# Shaping a minibinder against a YbaB/EbfC family protein

A methionine sits on a helix of the target, its flexible, oily side chain met by aromatic and aliphatic residues of an 88-residue minibinder. The target is a YbaB/EbfC family nucleoid-associated protein from Phycisphaerae.

Target sequence: MFDSLKAAGALAGLMKNKEGLKAAGERVRAKLADLRATGQSGGGAVRVTVDGQMKVLEVKLDPALGKHLFAEEGMAELAGNLIAEAVNDALRQSQMMAQRELAREAEAMGLPDMPGLDKLMGG

Starting binder: SSNMTPKERKELEAVSLAQLGLLIFQAISEGPFDEKAFQRLAAKPAVQRIMAEYGFDEKDLRRAAAGVLEAAKDWTQEEMKEVLDIWN

Computed backbone of the complex, before any changes:
Amino acid sequence: MFDSLKAAGALAGLMKNKEGLKAAGERVRAKLADLRATGQSGGGAVRVTVDGQMKVLEVKLDPALGKHLFAEEGMAELAGNLIAEAVNDALRQSQMMAQRELAREAEAMGLPDMPGLDKLMGG
Amino acid sequence: SSNMTPKERKELEAVSLAQLGLLIFQAISEGPFDEKAFQRLAAKPAVQRIMAEYGFDEKDLRRAAAGVLEAAKDWTQEEMKEVLDIWN
Repeated sequence: MFDSLKAAGALAGLMKNKEGLKAAGERVRAKLADLRATGQSGGGAVRVTVDGQMKVLEVKLDPALGKHLFAEEGMAELAGNLIAEAVNDALRQSQMMAQRELAREAEAMGLPDMPGLDKLMGG
Repeated sequence: SSNMTPKERKELEAVSLAQLGLLIFQAISEGPFDEKAFQRLAAKPAVQRIMAEYGFDEKDLRRAAAGVLEAAKDWTQEEMKEVLDIWN
């Protein structure tokens, strides 16, 4: 899948452009900080927003869930599980978005399509 | 996984190449890149995953690492750490 000679050449080329590599990294970091991904659980009872740097920015609880936290044994554990689920859902979405931004920047920096990657796997 | 669109496959391959380059660059920045350093690089789960997914053997990894090493020969430790801090 990966042409190691072309890959070595592409990576070597990137290392010769220190200024471009720094600028590209700063662009990616800024774009990731501006990304927002929202996850949820419990049919929307918990909603979580994270950024592209995996920072949790906000956790919103349905008032009905908050009302029950102290009403019954085990409700705190249930609420905790729902929060964890919503956070993981938000992080999964953020990771996918971040991957797309990294791919766009890699292409802009001249990491080419690797035609014949399937041939390399077979060869 | 195996039913990705062509566009999604190209994006994943570009990210995998970028990730591999950063892992090699990090290994080079950590000290002399001798056989022990290479074996530590090759043993990293992320490197093993890329190698298995794309059919790399150790010879391919050695070639890629040699290319990065030669291109980075004029980098200072401070420059390497700065770039790694930005991309990591």

All structures and binding changes here come from computer prediction, not from experiment. Each round mutates the incumbent, the best binder so far, and is judged against it.

## Round 1: A71Y

Binder Ala71 rests against target Ala12 and Met15. What does a tyrosine do here?

Result: The mutation is expected to hurt. The model finds no reliable placement for the binder, perhaps because the ring is too bulky for the space.

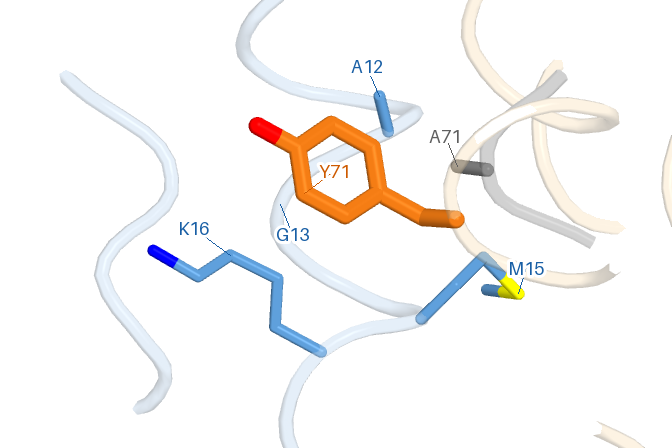
A71Y near target Ala12, Met15 and Lys16, with the old side chain gray, the new one orange and target residues blue. Only one of the repeated predictions is pictured each time, with dashes for its possible hydrogen bonds; the text goes by what most predictions agree on, which may be fewer bonds.

## Round 2: G55F/G67K

Binder Gly55, in a loop, has no lasting target contact, and Gly67 grazes target Ala12. What if both gain side chains?

Result: Predicted binding is about the same, so the incumbent stays. Phe55 finds no consistent partner, while Lys67 leans on target Ala8.

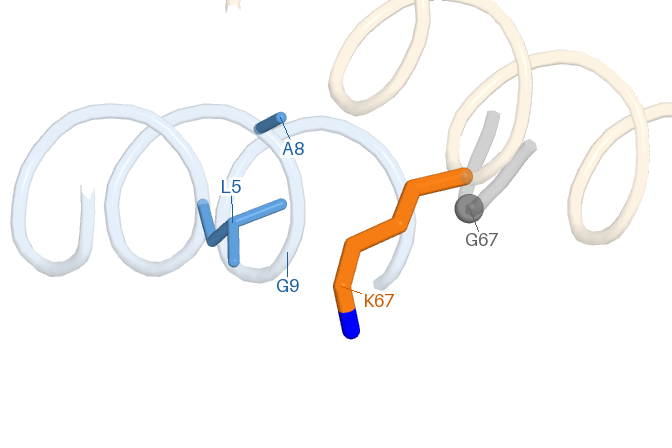
G67K beside target Leu5, Ala8 and Gly9.

## Round 3: A18D

Ala18, on the binder's first helix, just reaches target Leu111. How does aspartate fare?

Result: This variant is less likely to bind, by the model, and its position is uncertain. Burying a charge beside leucine is probably costly.

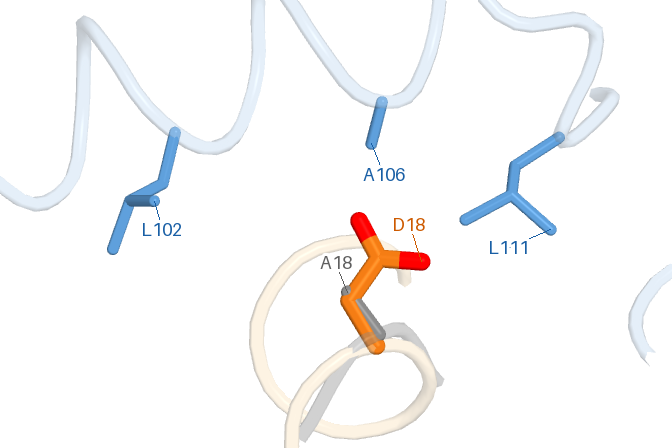
A18D, laid onto the incumbent's pose, near target Leu102, Ala106 and Leu111.

## Round 4: D60L

Binder Asp60 touches target Ser4 and hydrogen-bonds to it. What follows from a switch to leucine?

Result: Little change is expected, and Asp60 remains. Leu60 still touches the serine, but both the aspartate's hydrogen bond and that of binder Arg63 vanish, suggesting that these bonds contribute little.

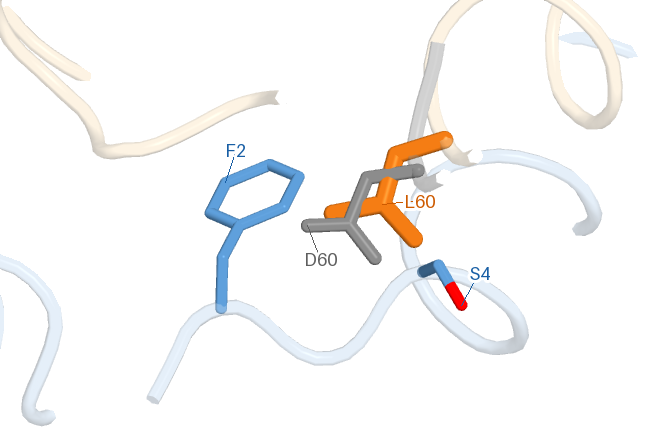
D60L with target Phe2 and Ser4.

## Round 5: V15E

Binder Val15 nestles among target Gln99, Leu102 and Ala103. What happens with glutamate?

Result: The design is predicted to bind worse. No dependable complex emerges, plausibly because this largely nonpolar patch cannot compensate a carboxylate for shedding its water.

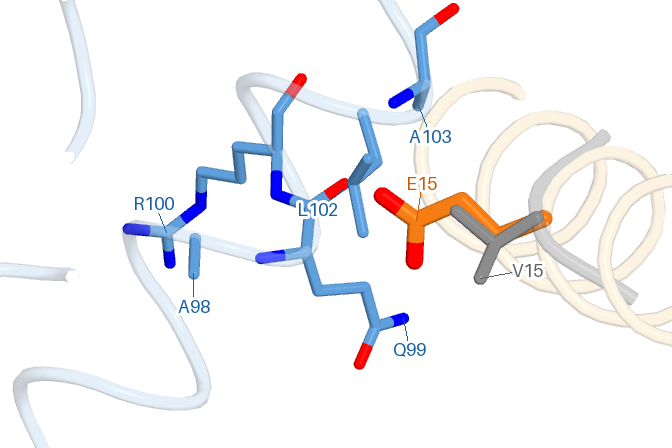
V15E, overlaid on the incumbent's pose, with target Gln99, Leu102 and Ala103.

## Round 6: A52M

Ala52, on the binder's third helix, makes no regular contact with the target. Does methionine change anything?

Result: The prediction is essentially level, and the mutation is dropped. Met52 also stays clear of the target, while binder Trp87 loses contact with target Met109.

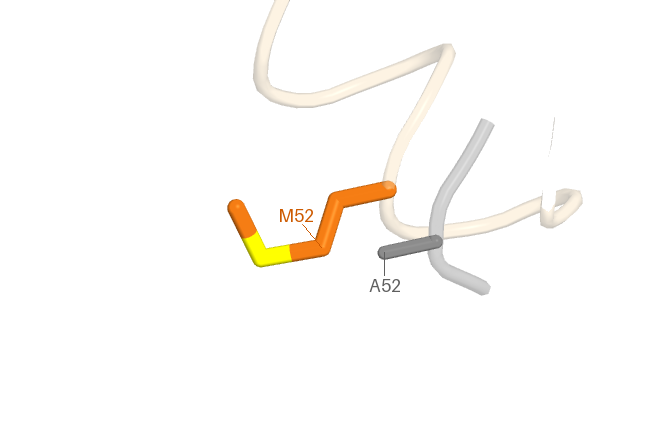
A52M, with no target residue near enough to draw.

## Round 7: W87L

Binder Trp87 hydrogen-bonds to the backbone of target Leu21 and lies against that residue, Ala24, Gly25, Val28, Leu102 and Met109. How does leucine compare?

Result: The swap is expected to hurt, and the binder's placement becomes unclear. Leucine lacks the indole hydrogen-bond donor and probably fills too little of this pocket.

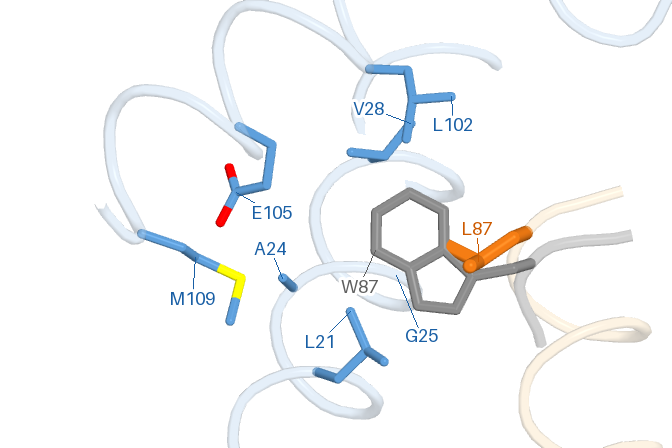
W87L among target Leu21, Ala24, Gly25, Val28, Leu102 and Met109.

## Round 8: R63K

Binder Arg63 hydrogen-bonds to target Ser4 and lies along it and Leu5. What if lysine carries the charge instead?

Result: Modelled binding hardly moves, so Arg63 stays. Lys63 only brushes target Leu5 and Ala8, again suggesting that the bond to the serine is dispensable.

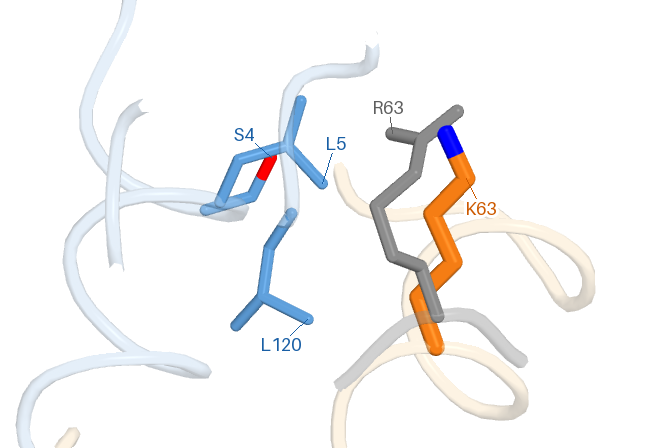
R63K near target Ser4, Leu5 and Leu120.

## Round 9: A71I

Binder Ala71 still faces target Ala12 and Met15. What does branched, aliphatic isoleucine do?

Result: By the model, binding is less likely, with no trustworthy arrangement of the chains. As with tyrosine, crowding is a plausible cause.

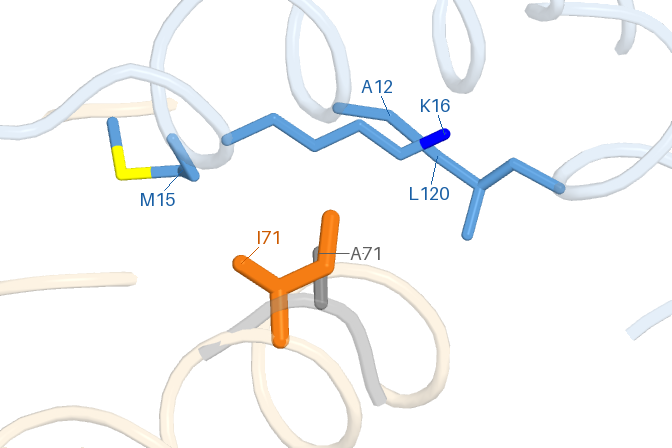
A71I beside target Ala12, Met15 and Lys16.

## Round 10: W75I

From a binder loop, Trp75 contacts target Met15, Lys18 and Leu21 and hydrogen-bonds to the methionine's backbone. What is the effect of isoleucine?

Result: The variant is predicted to bind worse and cannot be placed with confidence. The broad ring, its hydrogen bond or both seem to matter.

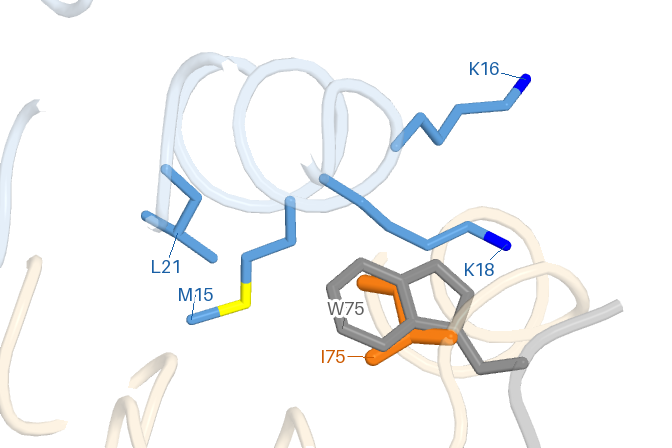
W75I with target Met15, Lys16, Lys18 and Leu21.

## Round 11: Y54L

Binder Tyr54 skims target Phe2, Leu117 and Met121. How does leucine fare in its place?

Result: Y54L is expected to help, and this variant becomes the incumbent. Leu54 only grazes target Phe2, and binder Trp87 loses contact with target Met109, so the contacts do not explain the gain.

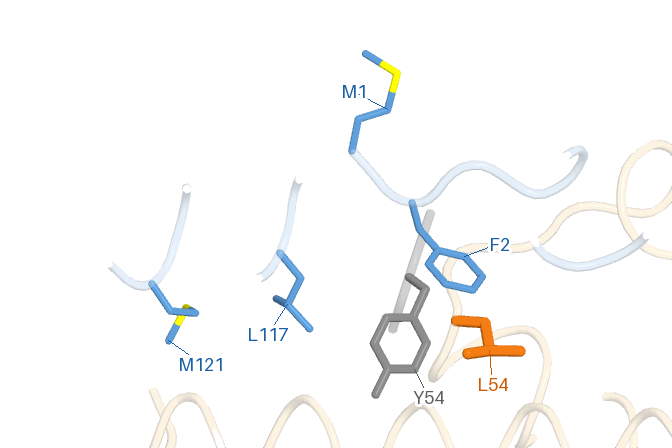
Y54L near target Met1, Phe2, Leu117 and Met121.

## Round 12: A71G

Binder Ala71 sets its methyl group against target Ala12 and Met15. What happens without it?

Result: The design is more likely to bind, by the model, and Gly71 is kept. It lightly touches target Ala12, Met15 and Lys16. Given the tyrosine and isoleucine results, the helices seem to need minimal bulk here, even though glycine usually destabilizes a helix.

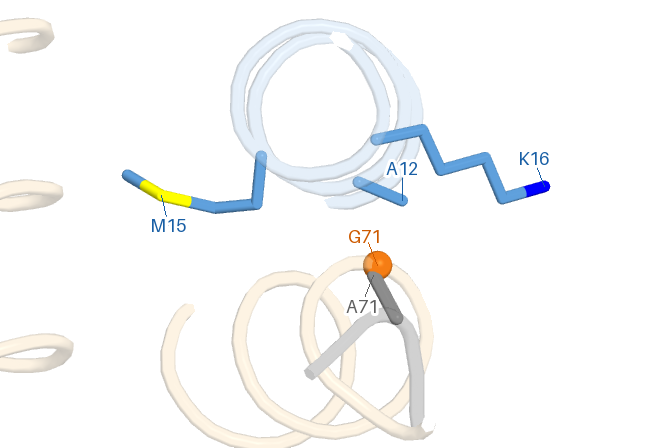
A71G facing target Ala12, Met15 and Lys16.

## Round 13: G67A/I86A

Binder Gly67 now brushes target Ala8, Leu11 and Ala12, while Ile86 rests on target Lys22, Gly25 and Glu26. What if both become alanine?

Result: The variant is predicted to bind better, and both mutations carry forward. Ala67 settles against target Ala8, and Ala86 retains target Lys22 and Gly25. Elsewhere, binder Lys10 and Glu13 reach target Pro112, while binder Val68 leaves target Met15. Alanine's preference for helices may contribute, but neither mutation can be credited alone.

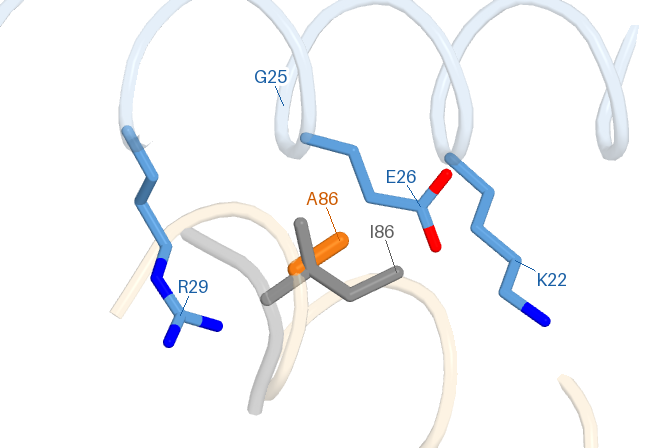
I86A with target Lys22, Gly25, Glu26 and Arg29.

## Round 14: F56M/E82F

Binder Phe56 lies against target Phe2, Ser4 and Ala7, and Glu82 makes only glancing contact with target Lys22. How do methionine and phenylalanine, respectively, compare?

Result: The pair is expected to hurt greatly. Met56 keeps only target Phe2, Phe82 leans on target Lys22, and binder Glu13 and Leu17 lose hold of target Phe2. Looser packing around the target's N-terminus, the missing charge beside the lysine or both could be responsible.

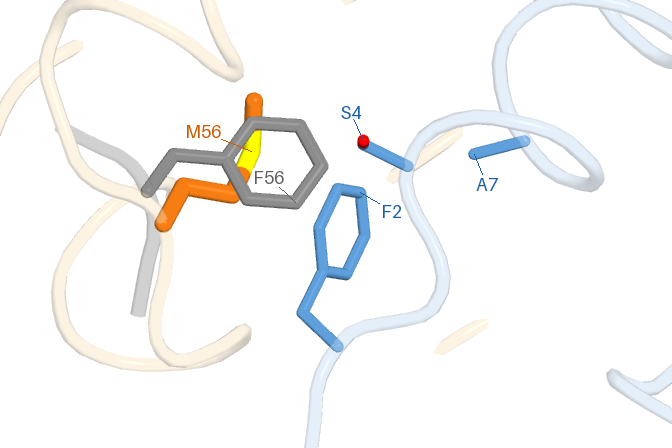
F56M beside target Phe2, Ser4 and Ala7.

## Round 15: A18L

Binder Ala18 sits at the edge of contact with target Ala106 and Leu111. What does leucine do here?

Result: Better binding is predicted, and Leu18 joins the incumbent. It fits against target Ala106, Met109 and Leu111, probably filling nonpolar space that alanine leaves open. Binder Val68 and Trp87 also regain packing against target Met15 and Leu21, respectively.

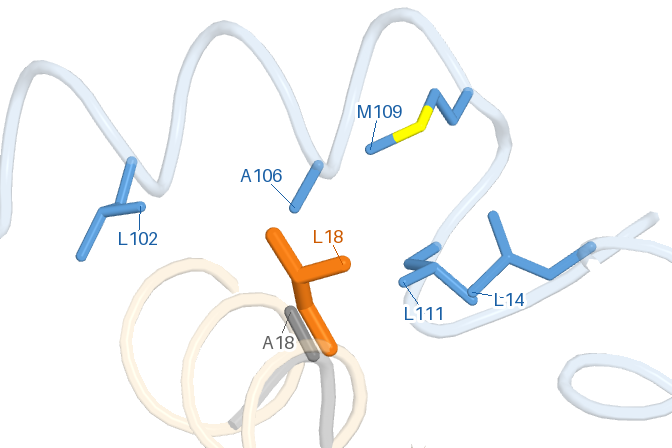
A18L among target Leu14, Leu102, Ala106, Met109 and Leu111.

## Round 16: L18E/E79D

Binder Leu18 contacts target Ala106, Met109 and Leu111, and Glu79 forms a salt bridge with target Lys18. What comes of glutamate at the first position and aspartate at the second?

Result: The model rates this variant less likely to bind, so the incumbent stands. Asp79 preserves the salt bridge, but Glu18 keeps only target Ala106. Charge in that oily patch is the likelier cause, echoing A18D, though the two mutations are not tested separately.

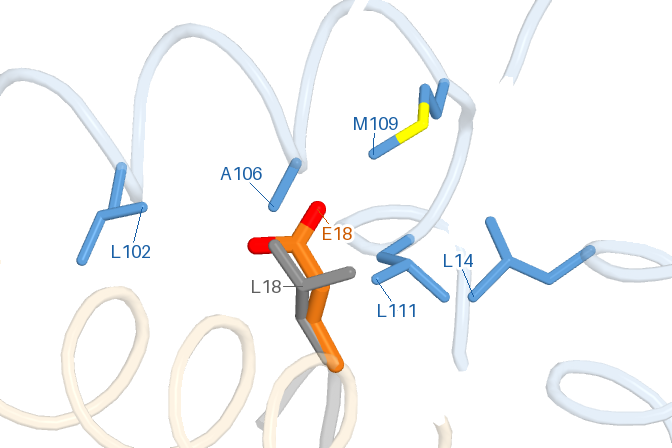
L18E among target Leu14, Leu102, Ala106, Met109 and Leu111.

## What does this target want from a binder?

The best design overall comes from round 15. It carries A18L/Y54L/G67A/A71G/I86A and is predicted to bind far better than the start, with a confidently modelled interface.

Final binder: SSNMTPKERKELEAVSLLQLGLLIFQAISEGPFDEKAFQRLAAKPAVQRIMAELGFDEKDLRRAAAAVLEGAKDWTQEEMKEVLDAWN

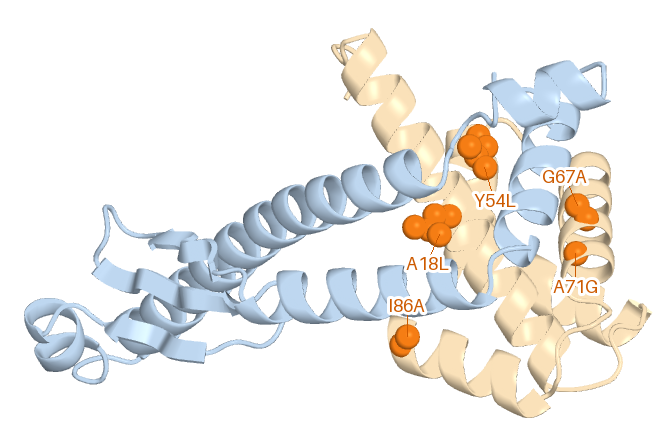
The final complex, with the target pale blue, the binder pale orange and side chains that differ from the start as orange spheres.

The predictions favor nonpolar side chains on the binder's first helix: Val15 against target Leu102 and Ala103, and Leu18 against target Ala106, Met109 and Leu111. They also favor tryptophans at binder positions 75 and 87, which combine broad packing with hydrogen bonds to the backbones of target Met15 and Leu21.

Small residues appear to suit the binder's close approaches to the target, namely glycine at 71 and, as a pair, alanines at 67 and 86. In the final model, binder Leu54 and Phe56 meet target Phe2, with Leu54 adding a backbone hydrogen bond, while binder Glu79 and Glu82 form salt bridges with target Lys18 and Lys22.

Binder positions 52, 55, 60 and 63 seem tolerant of the changes tried. The predictions argue against acidic residues at 15 or 18, bulk at 71, smaller aliphatic replacements for either interface tryptophan, and the F56M/E82F combination.